# Mutating a minibinder against Cx9C motif-containing protein 4

The target was mitochondrial Cx9C motif-containing protein 4 from Hypocreomycetidae fungi, possibly a single domain of it. Its site combined a helical surface with adjoining loops, and the binder was an 89-residue helical miniprotein. Every structure and binding outcome here was computed rather than measured.

Target sequence: MDWRKGQKEDLKVNPPCHPRAFELTDCLTKNGYKEEKCQSVILSLYECCEAFYRSNGESAVSASCPKPDLLRLKLMRLREESCEPASTN

Starting binder: NYLKALLKKAKKLIKSFKKLKKKAKSPMMKDLIQNFIDYLEHLKKEIKEAMEKEKEGGLEEAKKEAKKIAEKLKIMAEELKYFRKLVNN

A model of the two together, with the target as the first chain:
Amino acid sequence: MDWRKGQKEDLKVNPPCHPRAFELTDCLTKNGYKEEKCQSVILSLYECCEAFYRSNGESAVSASCPKPDLLRLKLMRLREESCEPASTN
Amino acid sequence: NYLKALLKKAKKLIKSFKKLKKKAKSPMMKDLIQNFIDYLEHLKKEIKEAMEKEKEGGLEEAKKEAKKIAEKLKIMAEELKYFRKLVNN
Repeated sequence: MDWRKGQKEDLKVNPPCHPRAFELTDCLTKNGYKEEKCQSVILSLYECCEAFYRSNGESAVSASCPKPDLLRLKLMRLREESCEPASTN
Repeated sequence: NYLKALLKKAKKLIKSFKKLKKKAKSPMMKDLIQNFIDYLEHLKKEIKEAMEKEKEGGLEEAKKEAKKIAEKLKIMAEELKYFRKLVNN
């Protein structure tokens, strides 16, 4: 159970999760800043941030990550949207 | 002195990121910029703590902390240049 190796590299960069933030800004600019077209990239960033706080505690800070309370809200919303089966109708 | 110069740089970066956040076109871009603002506020606190250590005679520890903070501010200045290009484009 060594899934942490990929996330570990993202957590070691400065600031932590920074490559995911770059992917998100790239997606936004290519898609006219339509967030709904970049949901998988947003989720990827926030999942990296979740791992960051799990590993370092919620008092830790990263320039690429929202504060823990906001992160939880953002993740809950994104996961609810991706779990809805009728999204494309 | 060096810590005072770092504090001035952190305050200037915060001001620049706040102006950029107001100009940003999308809520997600504003959120990303806000994460950098929150991180810089954290660095300001670290600088002030290092200044207190220096006053208390912890000169070597204050120097070591100042060097770490200076590198973090250099990275934040590069991030500002990047976000300026995205927002001003």

The binder's second helix ran from target Leu24, Leu28 and Ile42 to the target loop spanning Val61 to Lys67. Its third helix lay along target His18, Phe22 and Thr25. Each design mutated the best design so far, initially the starting binder, and was compared with it.

## Y82L

Binder Tyr82, in the third helix, rested against target Phe22 and Thr25 and hydrogen-bonded to the threonine. With Y82L in place, the target was predicted to be engaged less well than by the starting binder. Leucine reached Phe22 but lost Thr25, so either the ring or its hydroxyl probably mattered.

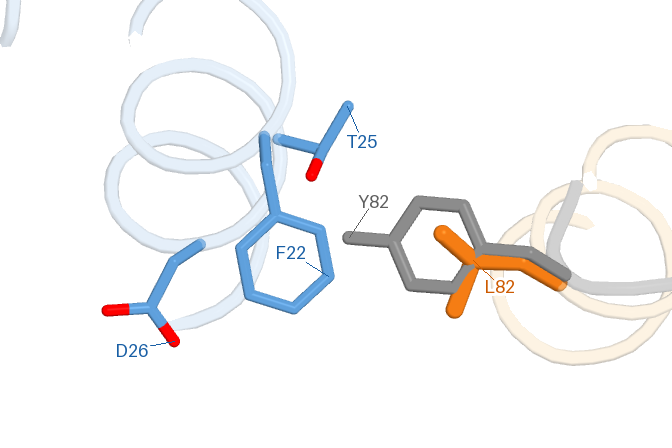
Y82L beside target Phe22, Thr25 and Asp26, with the old side chain gray, the new one orange and target residues blue. Dashes in these pictures mark polar contacts in a single prediction; the text counts only contacts that most of the models share.

## Y82F

Y82F removed only the hydroxyl from the same tyrosine. The variant behaved in the model much like the starting binder, which remained the best design so far. Phenylalanine lost the hydrogen bond but still covered target Phe22 and Thr25, suggesting that the ring was the useful part.

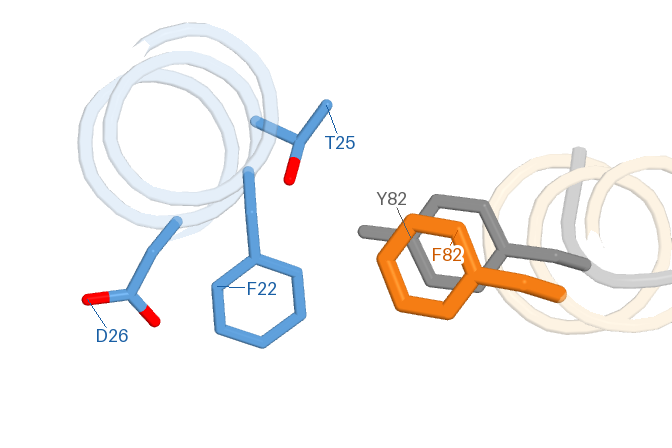
Y82F beside target Phe22, Thr25 and Asp26.

## S26V

Binder Ser26, in the loop before the second helix, touched target Tyr33. S26V improved predicted binding and was carried forward. Valine kept that contact and reached target Glu35, while binder Glu79 lost its packing against target His18 but kept its hydrogen bond. A small nonpolar group may have suited the aromatic neighbor better than a hydroxyl.

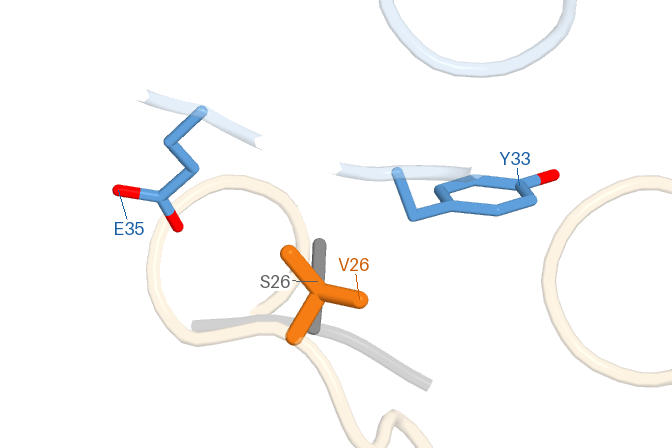
S26V beside target Tyr33 and Glu35.

## I75V, M76L and Y82M

In the binder's third helix, Ile75 grazed target Asn14, Met76 met target Ala63, and Tyr82 covered target Phe22 and Thr25. The complex bearing I75V, M76L and Y82M was predicted to be looser than with the best design so far. Val75 settled against Asn14 and binder Glu79 regained its packing on target His18, but Leu76 hardly reached Ala63 and Met82 lost Thr25. That last loss echoed Y82L, though it may not explain everything.

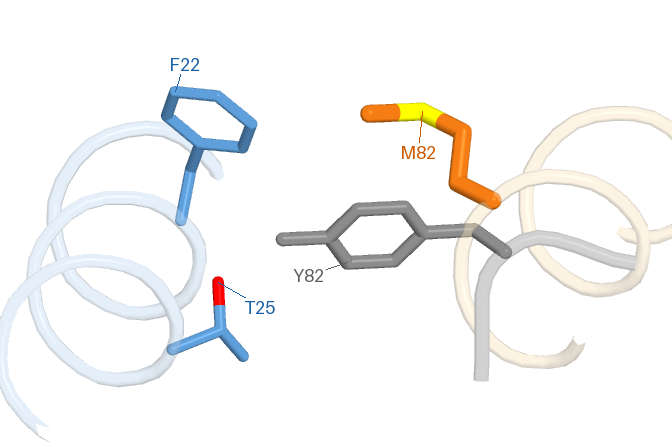
Y82M beside target Phe22 and Thr25.

## V26H, N35M and Y39V

Binder Val26 touched target Tyr33 and Glu35, while binder Asn35 and Tyr39 lined the target loop, at Cys65 and Pro66 and at Val61 to Ala63 respectively. The variant with V26H, N35M and Y39V showed greatly reduced predicted binding and could not be placed reliably on the target. Losing a broad ring against the loop was one possible cause, but no mutation was isolated.

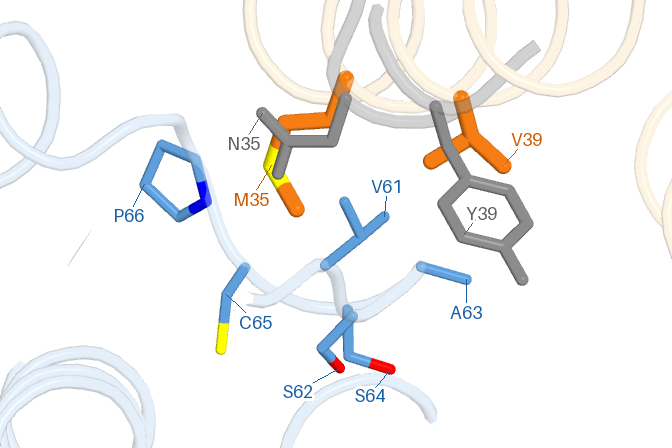
N35M and Y39V beside target Val61 through Pro66.

## V26E, D31N and L32R

Besides Val26, this design changed binder Asp31, which formed a salt bridge with target Lys74, and binder Leu32, which lay against target Leu24. With V26E, D31N and L32R in place, predicted engagement was far worse, and no dependable binding arrangement emerged. Arginine beside a nonpolar patch, or glutamate near target Glu35, could have been responsible.

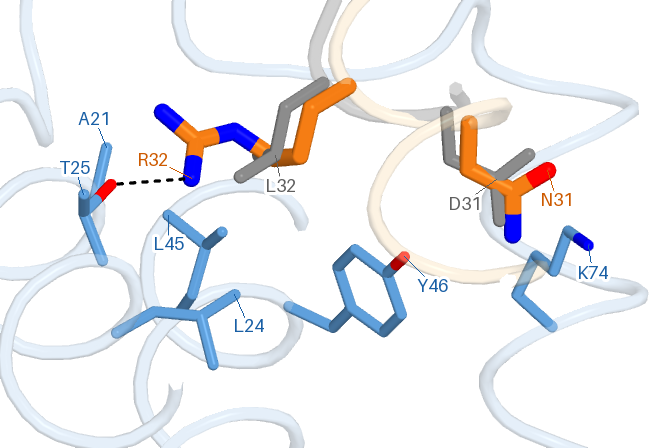
L32R and D31N beside target Ala21, Leu24, Thr25, Leu45, Tyr46 and Lys74.

## M28I, F36H and Y39F

Binder Met28 sat among target Leu24, Leu28, Glu35 and Ile42, its backbone hydrogen-bonded to Glu35. Binder Phe36 met target Ala63, and binder Tyr39 covered target Val61 to Ala63. The variant with M28I, F36H and Y39F behaved as an improved binder in the prediction, and all three mutations were carried forward.

Ile28 and Phe39 kept their predecessors' contacts, while His36 added a hydrogen bond to the Ala63 backbone. Elsewhere, binder Ile75 closed on target Asn14 and binder Val26 lost target Glu35. Histidine can satisfy an exposed loop backbone as phenylalanine cannot, but the gain belonged to the three mutations together.

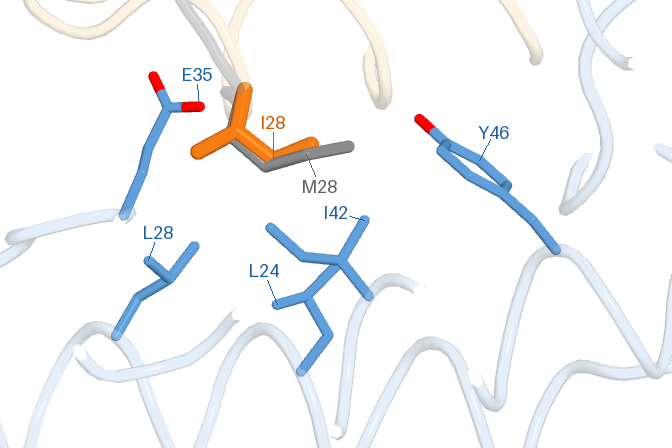
M28I beside target Leu24, Leu28, Glu35, Ile42 and Tyr46.

## I28M, F39Y and Y82G

I28M and F39Y restored the original residues at the target's nonpolar patch and loop, while Y82G removed the ring over target Phe22 and Thr25. The combination tended to worsen predicted binding. Both reversions preserved their contacts, but Gly82 made no lasting contact and binder Phe83 also lost Thr25. The missing ring was a plausible cause, although the reversions may have contributed.

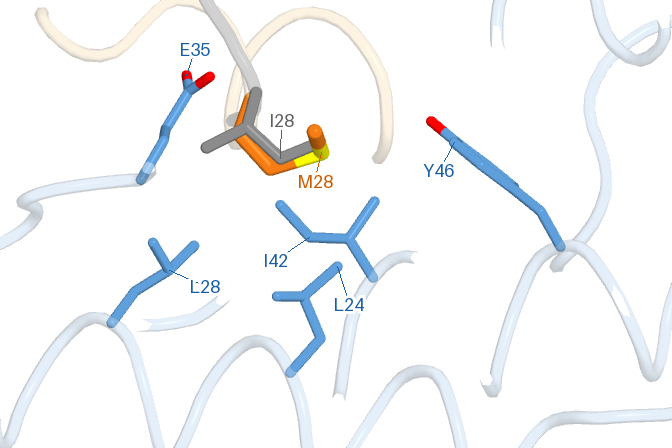
I28M beside target Leu24, Leu28, Glu35, Ile42 and Tyr46.

## D31H, L32K and N35F

Along the second helix, binder Asp31 paired with target Lys74, Leu32 met target Leu24, and Asn35 lay against target Ser64 to Pro66. The complex bearing D31H, L32K and N35F was expected to be far looser than with the best design so far, and its geometry was too uncertain to interpret. As with L32R, a positive charge replaced a nonpolar contact, again alongside other mutations.

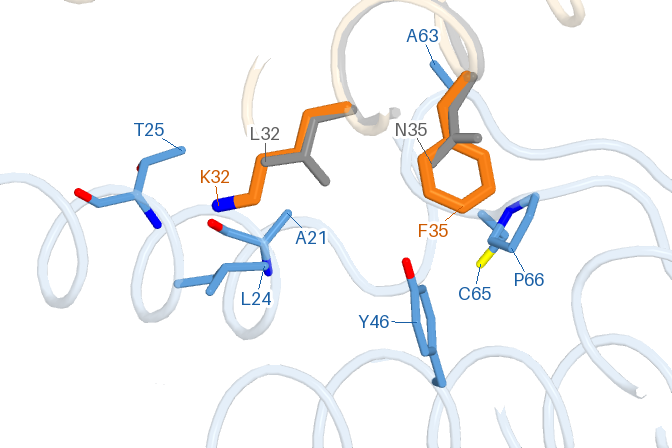
N35F and L32K, laid onto the earlier design's pose, beside target Ala21, Leu24, Thr25, Tyr46, Ala63, Cys65 and Pro66.

## E79Y

Binder Glu79, in the third helix, hydrogen-bonded to target His18. The E79Y variant showed sharply reduced predicted binding. Tyrosine also hydrogen-bonded to His18, and lay against both it and target Pro15, so the contacts did not explain the drop. The histidine's surroundings may favor a carboxylate.

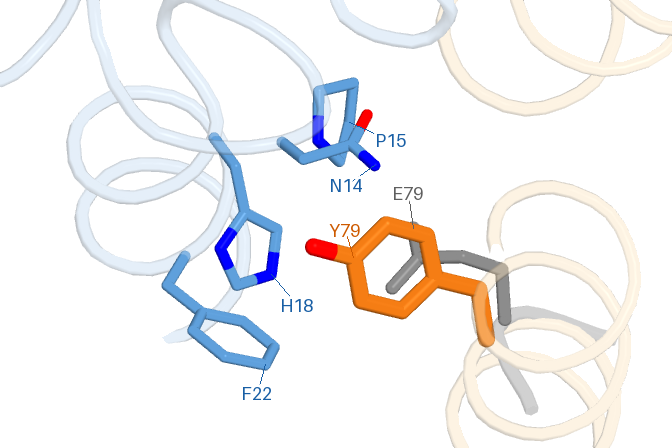
E79Y beside target Asn14, Pro15, His18 and Phe22.

## H36F, E79K and L86N

Binder His36 and Glu79 hydrogen-bonded to target Ala63 and His18 respectively. Binder Leu86 touched target Thr25, its backbone bonded to target Tyr33. With H36F, E79K and L86N in place, the target was predicted to be engaged far less well. Phe36 and Lys79 still touched their partners but lost the hydrogen bonds. Asn86 kept leucine's contacts, yet Thr25 lost its bond to binder Tyr82 and its contact with binder Phe83. Any of these losses could have contributed.

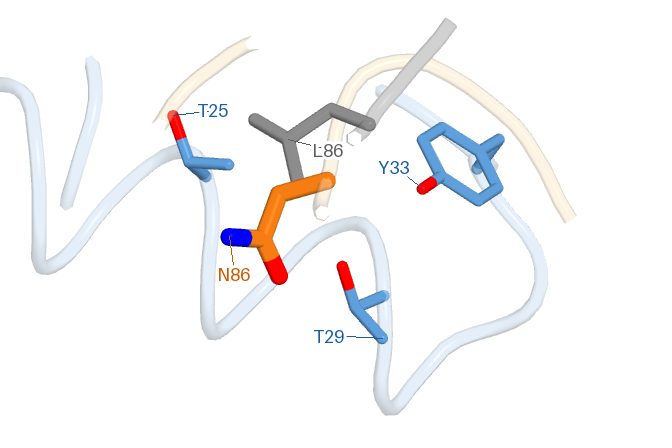
L86N beside target Thr25, Thr29 and Tyr33.

## L86F

L86F enlarged the leucine that met target Thr25 and Tyr33 near the end of the third helix. The variant behaved in the model as a severely compromised binder. Phenylalanine touched target Thr25, Leu28, Thr29 and Tyr33, but the backbone hydrogen bond disappeared, as did binder Met29's contact with Tyr33. The ring probably crowded this corner, costing more than its added contacts supplied.

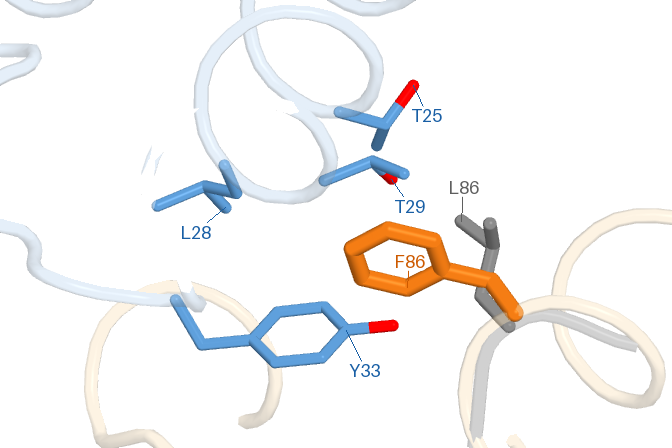
L86F beside target Thr25, Leu28, Thr29 and Tyr33.

## D31V

D31V replaced the binder aspartate that paired with target Lys74. It left predicted binding about the same and was not carried forward. Valine only brushed target Tyr46 and Lys74, so the salt bridge appeared dispensable, perhaps because water competed for both charges.

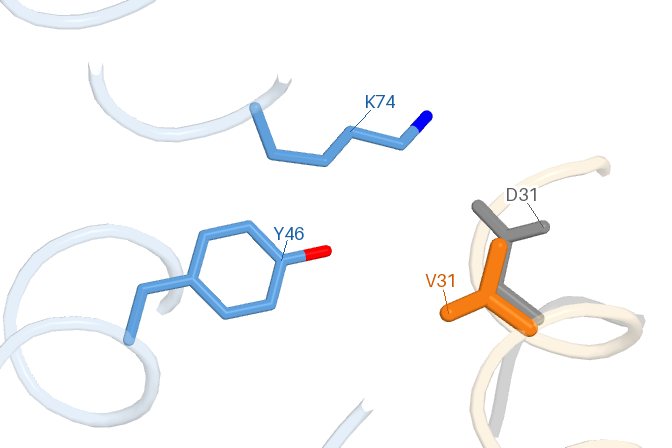
D31V beside target Tyr46 and Lys74.

## I28K, N35F and L86V

Binder Ile28 occupied the patch around target Leu24, Leu28 and Ile42, Asn35 lined the target loop, and Leu86 met target Thr25. The complex bearing I28K, N35F and L86V was predicted to be much looser than with the best design so far. Lys28 lost target Leu28 and brought a like charge close to target Lys74. Phe35 added target Tyr46, while Val86 kept its backbone bond but lost Thr25, which binder Met29 now touched. Repulsion and poorer nonpolar packing were plausible, inseparable causes.

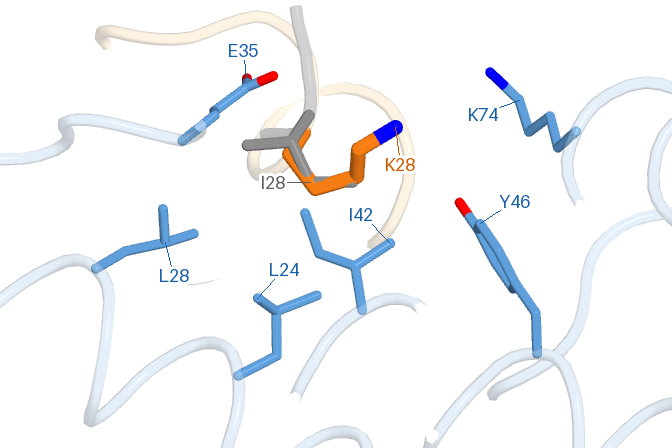
I28K beside target Leu24, Leu28, Glu35, Ile42, Tyr46 and Lys74.

## V26I, L32A and F83L

Binder Val26, Leu32 and Phe83 touched target Tyr33, Leu24 and Thr25 respectively. The variant with V26I, L32A and F83L showed reduced predicted binding. Ile26 kept Tyr33, but Ala32 lost Leu24 and only skimmed target Ala63, and Leu83 scarcely reached Thr25. The two smaller side chains probably left the interface underfilled.

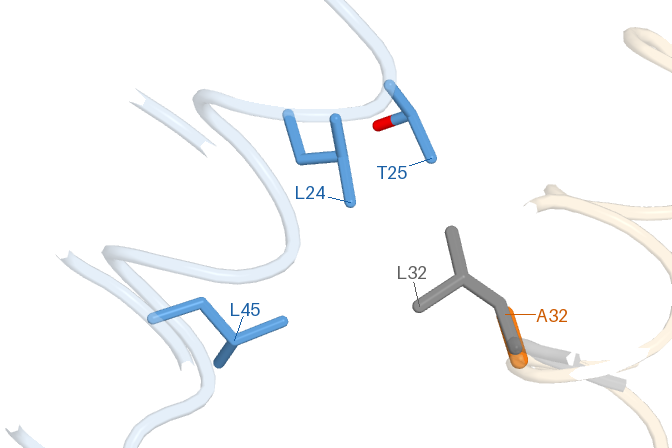
L32A beside target Leu24, Thr25 and Leu45.

## L32M

L32M put a longer, flexible side chain where binder Leu32 met target Leu24. With it in place, modelled engagement matched the best design so far, which was retained. Methionine kept Leu24 and also reached target Ala21 and Thr25. Nonpolar bulk seemed sufficient here, with no evident reward for extra reach.

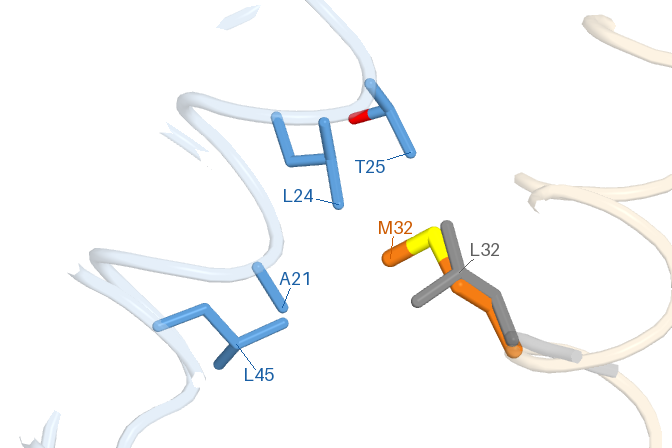
L32M beside target Ala21, Leu24, Thr25 and Leu45.

## H36R, M76R and L86E

Binder His36 and Met76 both met target Ala63, and binder Leu86 met target Thr25 and Tyr33. The variant with H36R, M76R and L86E behaved as a far weaker binder in the prediction. The old contacts at all three positions survived, Glu86 added a hydrogen bond to target Thr29, and binder Glu79 packed against target His18, although binder Phe83 lost Thr25. These shifts hardly explained the drop; partly burying new charges, including neighboring arginines, may have been costly.

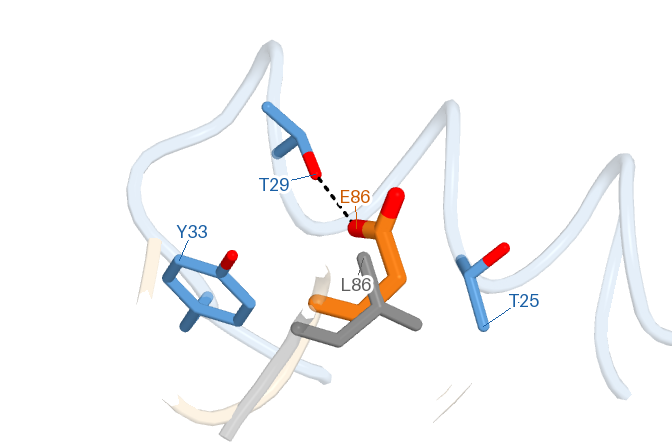
L86E beside target Thr25, Thr29 and Tyr33.

## What the target wants from a binder

The best design overall carried S26V, M28I, F36H and Y39F. It was predicted to bind far better than the starting binder, with a confidently modelled interface.

Final binder: NYLKALLKKAKKLIKSFKKLKKKAKVPIMKDLIQNHIDFLEHLKKEIKEAMEKEKEGGLEEAKKEAKKIAEKLKIMAEELKYFRKLVNN

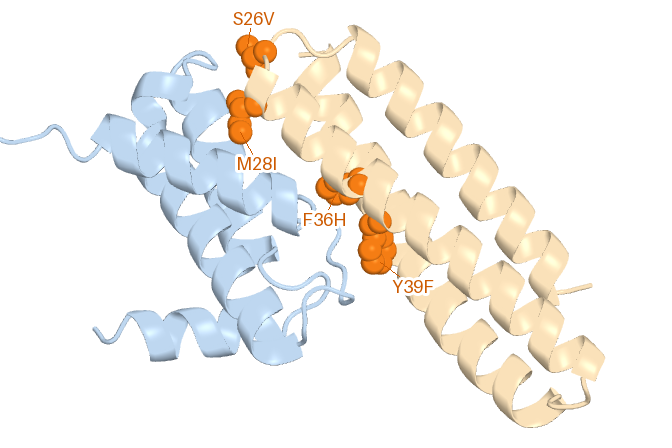
The final complex, with the target pale blue, the binder pale orange and side chains that differ from the start as orange spheres.

Around target Leu24, Leu28 and Ile42, the predictions favored nonpolar side chains: isoleucine at binder position 28 and leucine or methionine at 32, with valine at 26 beside target Tyr33. Along the target loop, the best design presented Asn35, Phe39 and Met76, with His36 bonded to the backbone of target Ala63, although none was tested alone. The salt bridge from binder Asp31 appeared optional.

On the third helix, the predictions favored glutamate at 79 facing target His18, an aromatic ring at 82 over target Phe22 and Thr25, and leucine at 86, with Phe83 beside them. They argued directly against tyrosine at 79, leucine at 82 and phenylalanine at 86. Less directly, through combined mutations, they argued against positive charge at 28, 32, 36, 76 or 79 and against shrinking 32 or 83. Added contacts alone were a poor guide to predicted binding.